# Reading an antibody interface against a helix-turn-helix protein

A lone tryptophan stands out among the arginines and acids of this site on a helix-turn-helix DNA binding domain protein. The binder is an antibody Fv, numbered sequentially along each chain. All structures here are modeled, so every effect on binding is a prediction.

Target: MLCKLTTIKELDELPDGTTIEIEDRRGTRLYKEAGHWRSPTKTATQNMIAYVNVRRWGVTVIERGPSK

Starting heavy and light chains: VH: QVQLVQSGAEVKKPGASVKVSCKASGYTFTDHVISWVRQAPGQGIEWMGWINPNNGRTNYAQKVQGRVTMTTDRSTSTAYMDLRSLRSDDTAVYYCARDSDPDYSDYDQYYAMEVWGQGTTVTVSS VL: DVVMTQSPLSLPVTLGQPASISCRSSQSLYFEGVGNDLNWFQQRPGQSPRRLIYKASNRDSGVPDRFSGSGSGTDFTLKISRVEAEDVGFYYCMQDLTLSDTFGGGTKVEIK

Predicted structure:
């Protein structure tokens, strides 16, 4: 069972290569690259989308990136 | 043009089941959530739940939890609401509705029930 | 669940006069950075509902500017500046902050 993250700190601690799903109705997916949250369909970083919505609804880690 | 077309009226006996369909057109079916509501004769609107066609996620109203199943068929762009163990107080007009396009300036990304189906009357009588 | 309470239940109005409908939620619908997740719907006799207002004050496309929404937190208002015959019907508020879309009980607008 996947754990729901609810804080910005938890997002910041995830390694690059991580994919998350926002627990909104749409299941918005973002991935972490070079310290930033990104969408495969947009050129701009999605850090604000991630940070607002982790506090609002939470996120689930779909695939954790490699750690050291 | 975005359109939701629902199946025709149903007459059922108590204890039976009903499956209402909602065929979508004019947009990418998997990009939008489908909500289901109902309205008993002379009554207000009651939310029943929603389904995300992209991942199958559902959220059901507590009042119908355990009796409702919402599904989709991507190949036909159709959403379904299956309500079981029907009672007379399930008599209502059932509606499907689609959420809006995303609004990224708002971080909410979408607002529910922008586009509505025409409604399906379900009558449950002994 | 969030409880949505509308008043009045019935609102007889004179053509050309203003009308005002109140909606109160059992918890704040405001979220910092987003705003208020409160919607208004109109249901004309014999028709499906249609959305008039989203995010408390934004009119949907094609909605006449005589309709306006206001309020924040727990108290919201839909106003019709000059009621027309086509405005007869039921009006519902709805919250979608909690992802369990909750409707108010409705307000019937009719011409006296």
């Amino acid at each position: 069972m996947l754990c729901k993250l609810t804080t910005i700190k938890e997002l910041d601690e995830l390694p690059d290569g991580t994919t998350i799903e926002i627990e909104d109705r749409r299941g918005t997916r973002l991935y972490k690259e070079a310290g930033h949250w990104r969408s495969p369909t947009k050129t701009a970083t999605q850090n604000m989308i991630a940070y607002v919505n982790v506090r609002r609804w939470g996120v689930t880690v779909i695939e954790r990136g490699p750690s050291k | 043009q975005v359109q939701l077309v629902q199946s025709g009226a149903e007459v059922k006996k108590p204890g039976a089941s009903v499956k209402v369909s909602c065929k979508a057109s004019g947009y990418t079916f998997t990009d939008h959530v489908i909500s289901w509501v109902r309205q008993a004769p002379g009554q207000g609107i009651e939310w029943m739940g929603w389904i995300n066609p992209n991942n199958g996620r559902t959220n059901y109203a507590q009042k119908v939890q355990g009796r409702v199943t919402m599904t989709t068929d991507r190949s036909t762009s159709t959403a379904y609401m299956d309500l079981r163990s029907l009672r007379s107080d399930d008599t209502a007009v059932y509606y499907c509705a689609r959420d809006s396009d995303p609004d990224y300036s708002d971080y909410d990304q979408y607002y529910a029930m922008e586009v509505w189906g025409q409604g399906t009357t379900v009558t449950v009588s002994s | 669940d969030v409880v949505m309470t509308q008043s009045p239940l019935s609102l007889p109005v004179t053509l050309g006069q203003p009308a005002s409908i109140s909606c109160r939620s059992s918890q704040s619908l405001y979220f910092e950075g987003v705003g208020n997740d409160l919607n208004w719907f109109q249901q004309r006799p014999g028709q499906s509902p249609r959305r008039l207002i989203y995010k408390a004050s934004n009119r949907d496309s094609g909605v006449p500017d005589r309709f306006s929404g206001s309020g924040s937190g727990t108290d919201f208002t839909l106003k019709i500046s000059r009621v027309e015959a086509e405005d007869v019907g039921f009006y519902y508020c709805m919250q979608d902050l909690t992802l369990s879309d909750t409707f108010g009980g409705g307000t019937k607008v009719e011409i006296k």

The target presents a loop carrying Glu23, Asp24, Arg25 and Arg26, a strand bearing Glu21, and helical residues from Met48 to Trp57. Each mutant is made from, and compared with, the baseline: the best design so far.

## Mutant 1

What follows from heavy-chain p.Val33Thr (CDR-H1) and p.Asn52Asp (CDR-H2)?

Prediction: The mutant scores level with the baseline, which stays. Thr33 hydrogen-bonds to target Arg25, where valine packed against Arg25 and Arg26. Asp52 trades backbone hydrogen bonds for a salt bridge to Arg26. The pose shifts and other salt bridges break, perhaps cancelling any gain.

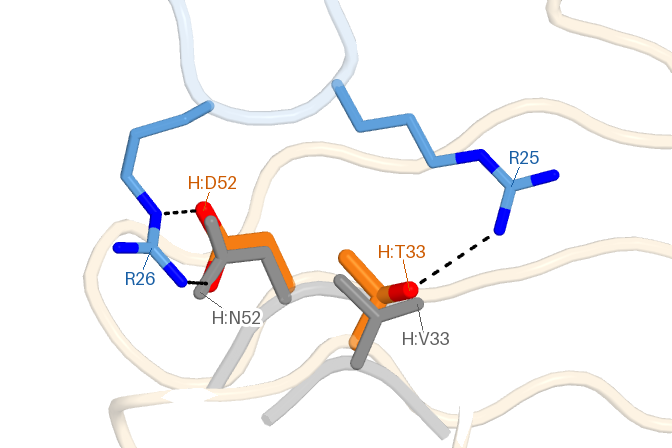
Heavy-chain p.Val33Thr and p.Asn52Asp by target Arg25 and Arg26, the old binder overlaid on the new pose, with old side chains gray, new orange and target blue. Throughout, dashed lines are the polar contacts of just the one model drawn; the description keeps to bonds found in a majority of the models.

## Mutant 2

How do heavy-chain p.Arg57Leu (CDR-H2) and p.Tyr107Arg (CDR-H3) fare?

Prediction: They score far below the baseline and are dropped. No reliable pose emerges. Leucine cannot replace the arginine's salt bridges to target Glu21 and Glu23, and a charge may suit Met48 and Val52 less than tyrosine does.

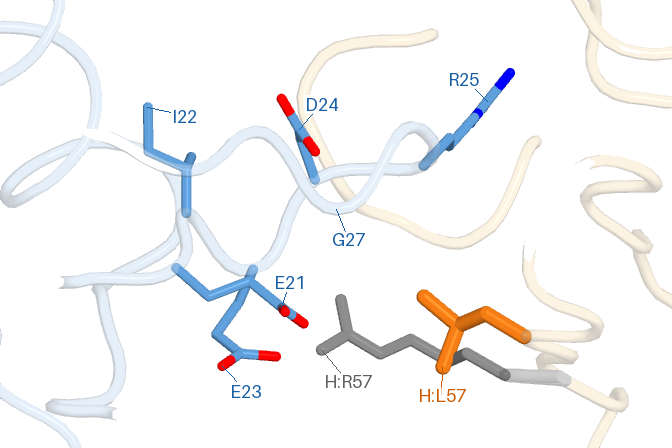
Heavy-chain p.Arg57Leu near target Glu21, Glu23 and Asp24.

## Mutant 3

What about heavy-chain p.Ser100Leu and p.Tyr110Asp, both in CDR-H3?

Prediction: Scoring above the baseline, this pair replaces it. Leu100 keeps serine's backbone hydrogen bond to target Arg26. Tyr110 packed against Arg25 and Arg26; Asp110 packs against Arg25 and Trp57 and forms a salt bridge with Arg25, a plausible but unisolated benefit.

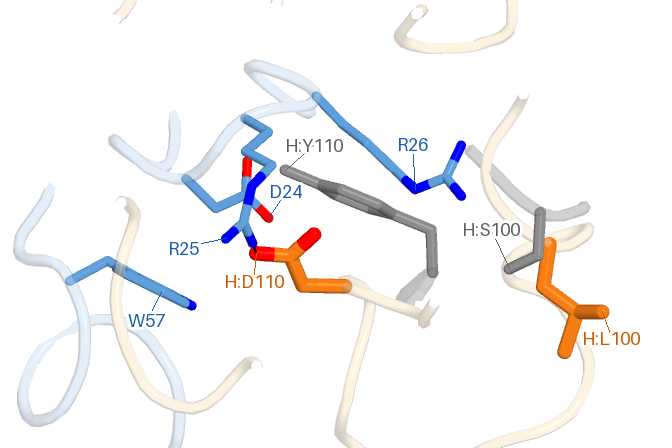
Heavy-chain p.Ser100Leu and p.Tyr110Asp near target Arg25, Arg26 and Trp57.

## Mutant 4

Where do heavy-chain p.Pro102Tyr and p.Tyr107Asp (CDR-H3) land with light-chain p.Leu99Val and p.Asp101Asn (CDR-L3)?

Prediction: The set scores below the baseline and is discarded. The pose is uncertain. Previously, Pro102 met target Arg26, Tyr107 the helix, and Leu99 Asp24 and Trp57. Neutralizing Asp101 forfeits a salt bridge to Arg25, one possible cause.

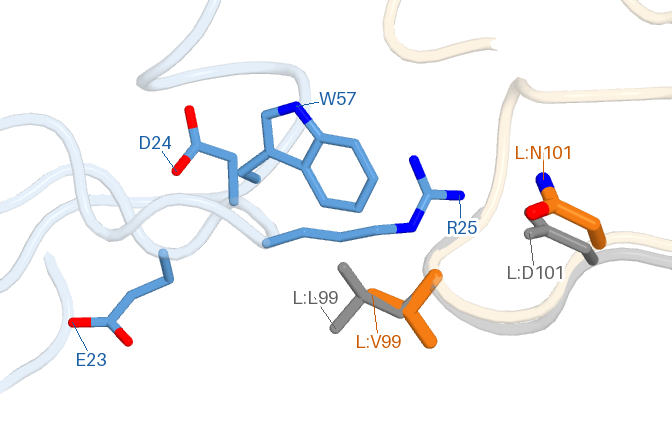
Light-chain p.Leu99Val and p.Asp101Asn near target Asp24, Arg25 and Trp57.

## Mutant 5

What happens with heavy-chain p.Val33His (CDR-H1) and p.Asp110Gln (CDR-H3)?

Prediction: The score falls far below the baseline, so neither is kept. No dependable pose is found. Both original residues contacted target Arg25: histidine may crowd it, while glutamine lacks aspartate's complementary charge.

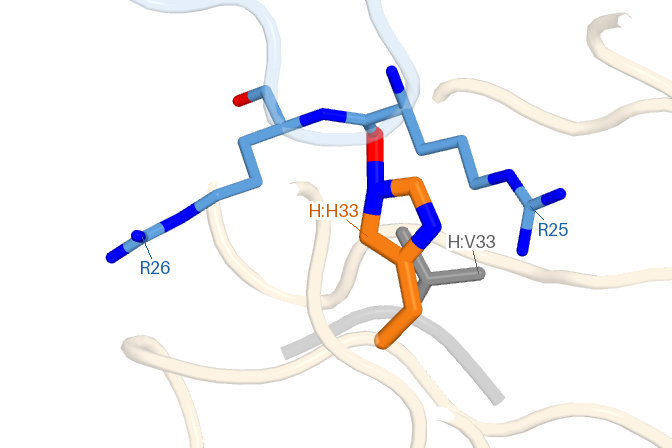
Heavy-chain p.Val33His beside target Arg25 and Arg26.

## Mutant 6

What does light-chain p.Leu99Trp (CDR-L3) do alone?

Prediction: It scores about even with the baseline, which stands. Tryptophan retains packing against target Asp24 and Trp57, exchanging a hydrogen bond to Arg25 for one to the Glu23 backbone. Bulk appears tolerated but unrewarded.

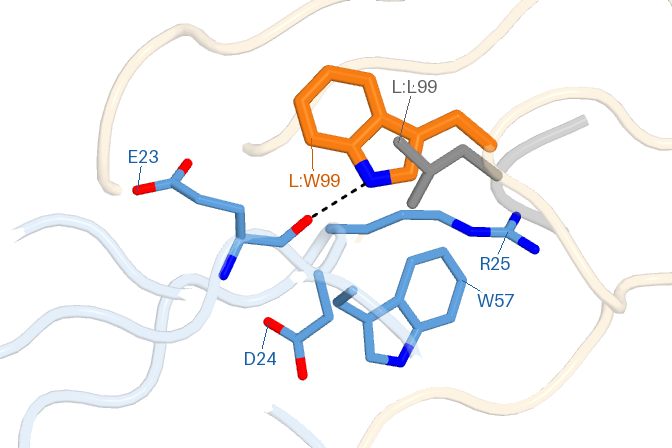
Light-chain p.Leu99Trp near target Glu23, Asp24 and Trp57.

## Mutant 7

How do light-chain p.Asp37Ser (CDR-L1) and p.Leu99Gln (CDR-L3) compare?

Prediction: They score above the baseline and are carried forward. Ser37 surrenders a salt bridge to target Arg56. Gln99 keeps leucine's Trp57 packing and hydrogen-bonds to the Glu23 backbone. Tryptophan made that bond without benefit, so the contacts leave the gain unexplained.

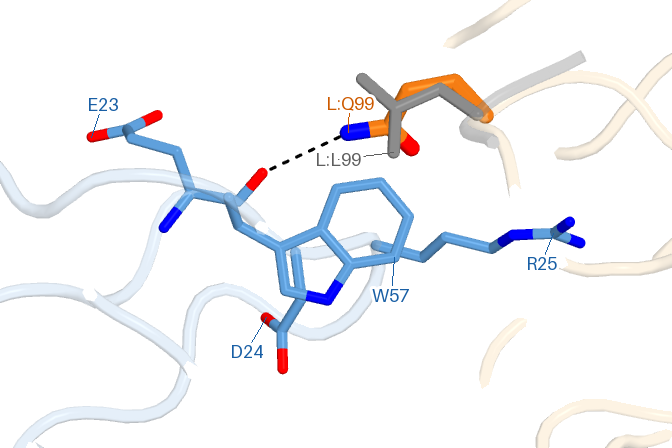
Light-chain p.Leu99Gln near target Glu23 and Trp57.

## Mutant 8

What is the effect of light-chain p.Leu97Tyr (CDR-L3)?

Prediction: This substitution scores above the baseline and joins it. Its backbone hydrogen bond to target Arg56 is unchanged, but light-chain Ser37 now bonds to Arg56 and Gln99 to the Arg25 backbone. Tyrosine may help by settling its neighbors.

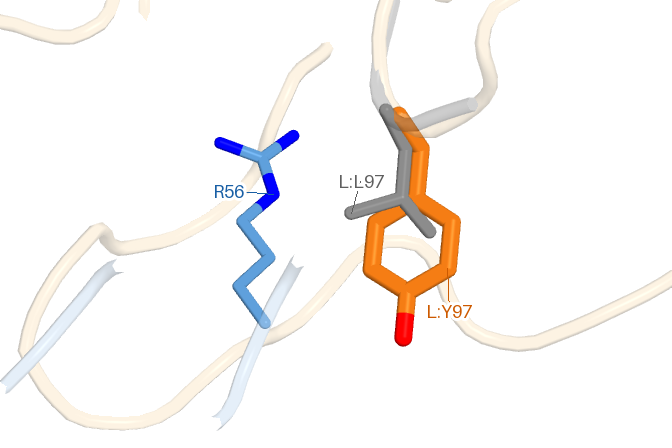
Light-chain p.Leu97Tyr beside target Arg56.

## Mutant 9

What comes of heavy-chain p.Tyr111Glu (CDR-H3) with light-chain p.Phe31Asn (CDR-L1)?

Prediction: Far below the baseline in score, the pair is rejected. The pose shifts. Glu111 loses tyrosine's contacts with target Asp24, Arg25, Arg26 and Trp57, possibly repelled by Asp24. Asn31 packs against Arg56 alone, whereas phenylalanine also covered Arg55.

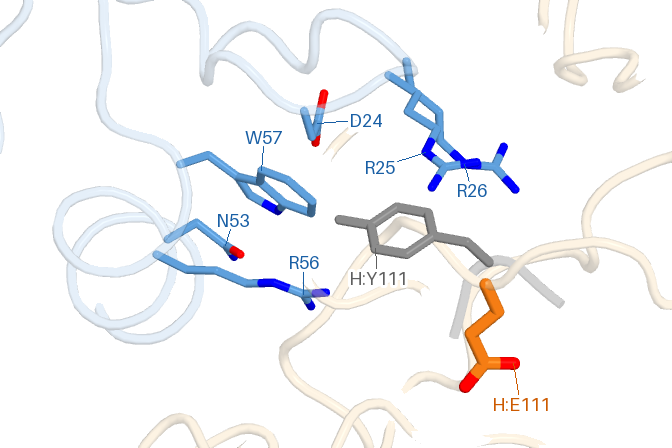
Heavy-chain p.Tyr111Glu near target Asp24, Arg25, Arg26 and Trp57.

## Mutant 10

How do heavy-chain p.Tyr107Leu and p.Tyr111Leu (CDR-H3) perform?

Prediction: The scores roughly match, leaving the baseline in place. Neither leucine holds a steady contact, although Tyr107 met target Met48 and Val52, and Tyr111 the loop and Trp57. Both rings seem dispensable despite those contacts.

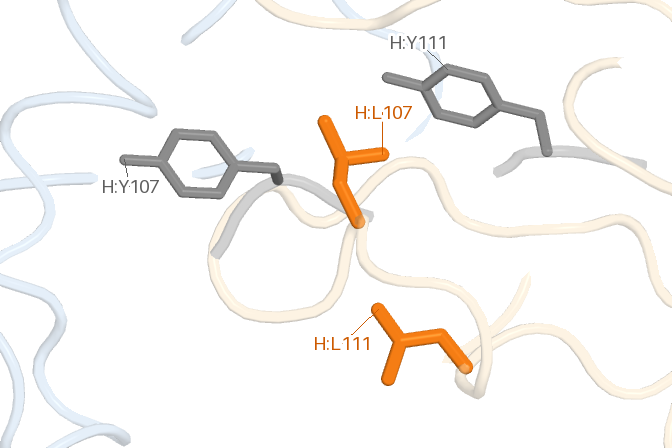
Heavy-chain p.Tyr107Leu and p.Tyr111Leu, the old binder overlaid on the new pose, with no target residue close enough to draw.

## Mutant 11

What results from heavy-chain p.Leu100Ser and p.Asp106Ser (CDR-H3) plus light-chain p.Glu32Pro (CDR-L1) and p.Thr98Gln (CDR-L3)?

Prediction: The combination scores above the baseline and takes over. Ser100 and Gln98 preserve backbone hydrogen bonds to target Arg26 and Arg25, respectively; positions 106 and 32 at most graze the helix, before and after. Heavy-chain Tyr107 gains a bond to Asn53 and light-chain Tyr97 packs against Arg56, suggesting indirect effects that no single substitution can claim.

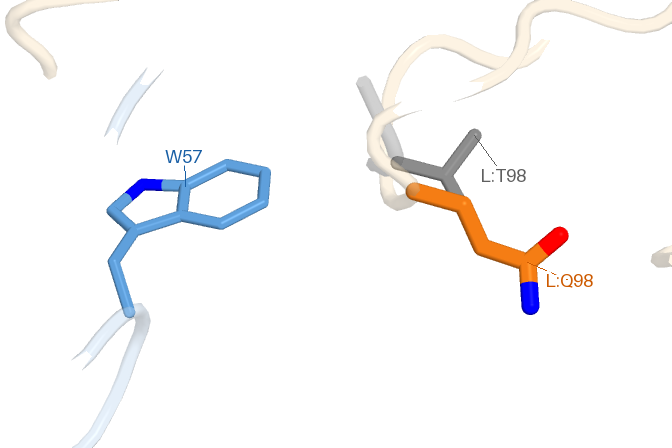
Light-chain p.Thr98Gln near target Trp57.

## Mutant 12

Where do heavy-chain p.Gln109Asp (CDR-H3) and light-chain p.Phe31Trp (CDR-L1) rank?

Prediction: They score far below the baseline, which is retained. Asp109 loses glutamine's contacts with target Arg26 and Ile49 and approaches Asp24, probably inviting repulsion. Trp31 packs against Arg55 and Arg56 as phenylalanine did.

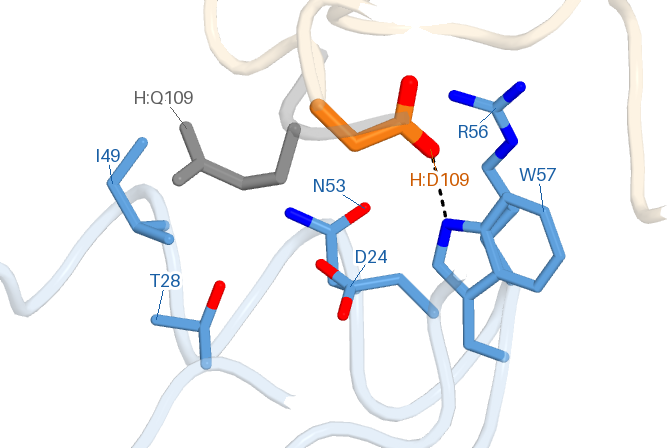
Heavy-chain p.Gln109Asp near target Asp24 and Ile49.

## Mutant 13

What about heavy-chain p.Tyr104Asp, p.Gln109His and p.Asp110Tyr (CDR-H3) with light-chain p.Tyr97Leu (CDR-L3)?

Prediction: This mutant scores far below the baseline and is set aside. Position 104 stays out of steady contact. His109 merely packs against target Arg26, losing the hydrogen bond; Tyr110 abandons Asp24 and Arg25; Leu97 loses Arg56 packing. These losses may add up.

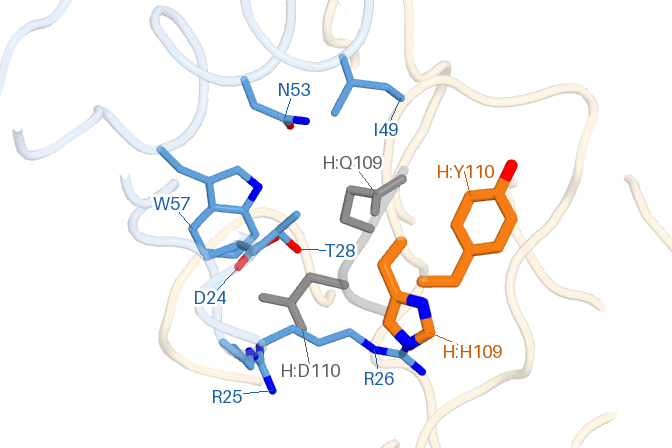
Heavy-chain p.Gln109His and p.Asp110Tyr near target Asp24, Arg25 and Arg26.

## Mutant 14

What follows from heavy-chain p.Ser35Tyr (CDR-H1) and light-chain p.Ser37Asn (CDR-L1)?

Prediction: Their score lies below the baseline, so both are dropped. Where the serines made only glancing contact, Tyr35 hydrogen-bonds to target Arg25 and Asn37 to Arg56. Light-chain Tyr97 loses its Arg56 packing, but the contacts do not clearly explain the decline.

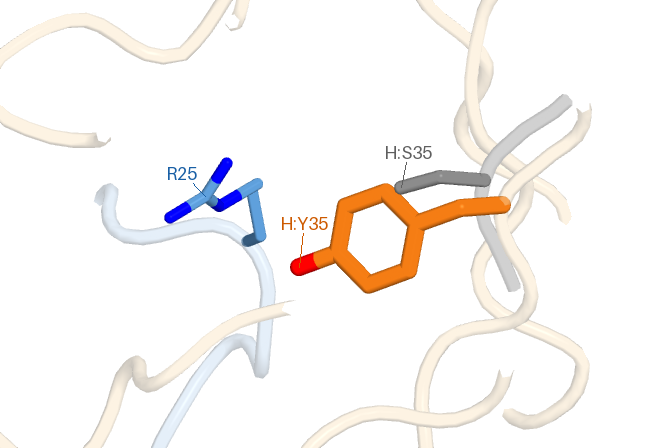
Heavy-chain p.Ser35Tyr beside target Arg25.

## Mutant 15

How do heavy-chain p.Asp31Ser (CDR-H1) and p.Asp110Asn (CDR-H3) fare with light-chain p.Pro32Gly (CDR-L1) and p.Asp96His (CDR-L3)?

Prediction: They score below the baseline, which remains. Ser31 gains a hydrogen bond to target Arg26 and His96 one to Arg25. Asn110 replaces a like-charge encounter with a bond to Asp24, while position 32 still brushes Val52. Removing three acids near these arginines may outweigh the new bonds.

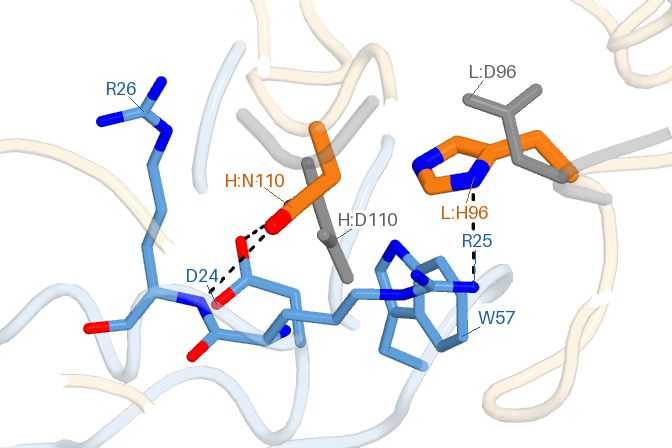
Heavy-chain p.Asp110Asn and light-chain p.Asp96His near target Asp24, Arg25 and Arg26.

## Mutant 16

What happens with heavy-chain p.Arg57Lys (CDR-H2) and p.Gln109Met (CDR-H3) plus light-chain p.Phe31Gln and p.Ser37Val (CDR-L1)?

Prediction: The set scores far below the baseline and is not adopted. Lys57 keeps the salt bridge to target Glu23 but loses Glu21 and the Asp24 backbone, perhaps for want of arginine's broad, forked tip. Met109 loses the Arg26 bond and Gln31 the Arg55 packing, while Val37 now packs against Arg56.

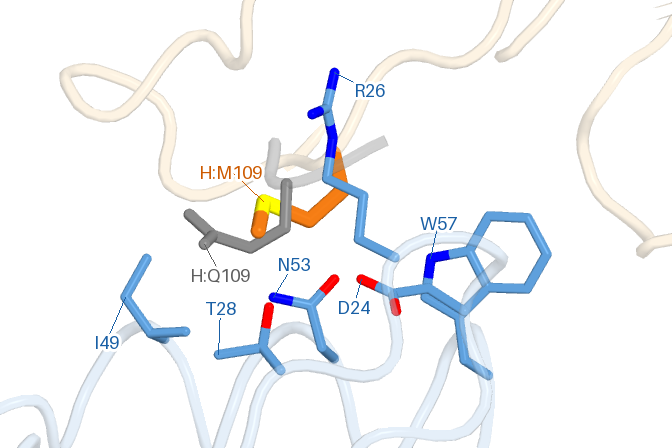
Heavy-chain p.Gln109Met near target Asp24, Arg26 and Ile49.

## The resulting design

Mutant 11 is the overall best, predicted to score far above the start. It carries heavy-chain p.Asp106Ser and p.Tyr110Asp, with light-chain p.Glu32Pro, p.Asp37Ser, p.Leu97Tyr, p.Thr98Gln and p.Leu99Gln.

Final sequences: VH: QVQLVQSGAEVKKPGASVKVSCKASGYTFTDHVISWVRQAPGQGIEWMGWINPNNGRTNYAQKVQGRVTMTTDRSTSTAYMDLRSLRSDDTAVYYCARDSDPDYSSYDQDYAMEVWGQGTTVTVSS VL: DVVMTQSPLSLPVTLGQPASISCRSSQSLYFPGVGNSLNWFQQRPGQSPRRLIYKASNRDSGVPDRFSGSGSGTDFTLKISRVEAEDVGFYYCMQDYQQSDTFGGGTKVEIK

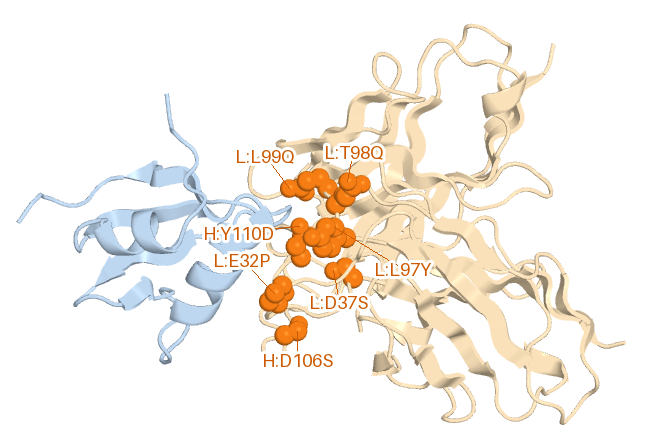
The whole final complex, target pale blue and binder pale orange, with side chains that differ from the start as orange spheres.

## What this target wants

At target Arg25 and Arg26, the predictions favor acids (light-chain Asp101, heavy-chain Asp99), packing from heavy-chain Val33 and Trp50, and backbone hydrogen bonds from heavy-chain Asn52 and Asp110. Target Glu21 and Glu23 suit an arginine at heavy-chain 57, while light-chain Gln99 links the Glu23 backbone and Trp57.

Along the helix, they favor light-chain aromatics: Phe31 against target Arg55 and Arg56, and Tyr97, the only individually demonstrated gain in the models, beside Arg56. Heavy-chain Gln109 spans target Arg26 and Ile49.

The predictions disfavor stripping acids from around the loop arginines, putting acids at heavy-chain 109 or 111 near target Asp24, and replacing heavy-chain Arg57, Gln109 or Asp110, or light-chain Phe31. These cautions all rest on combined substitutions, so blame for any one position remains an inference.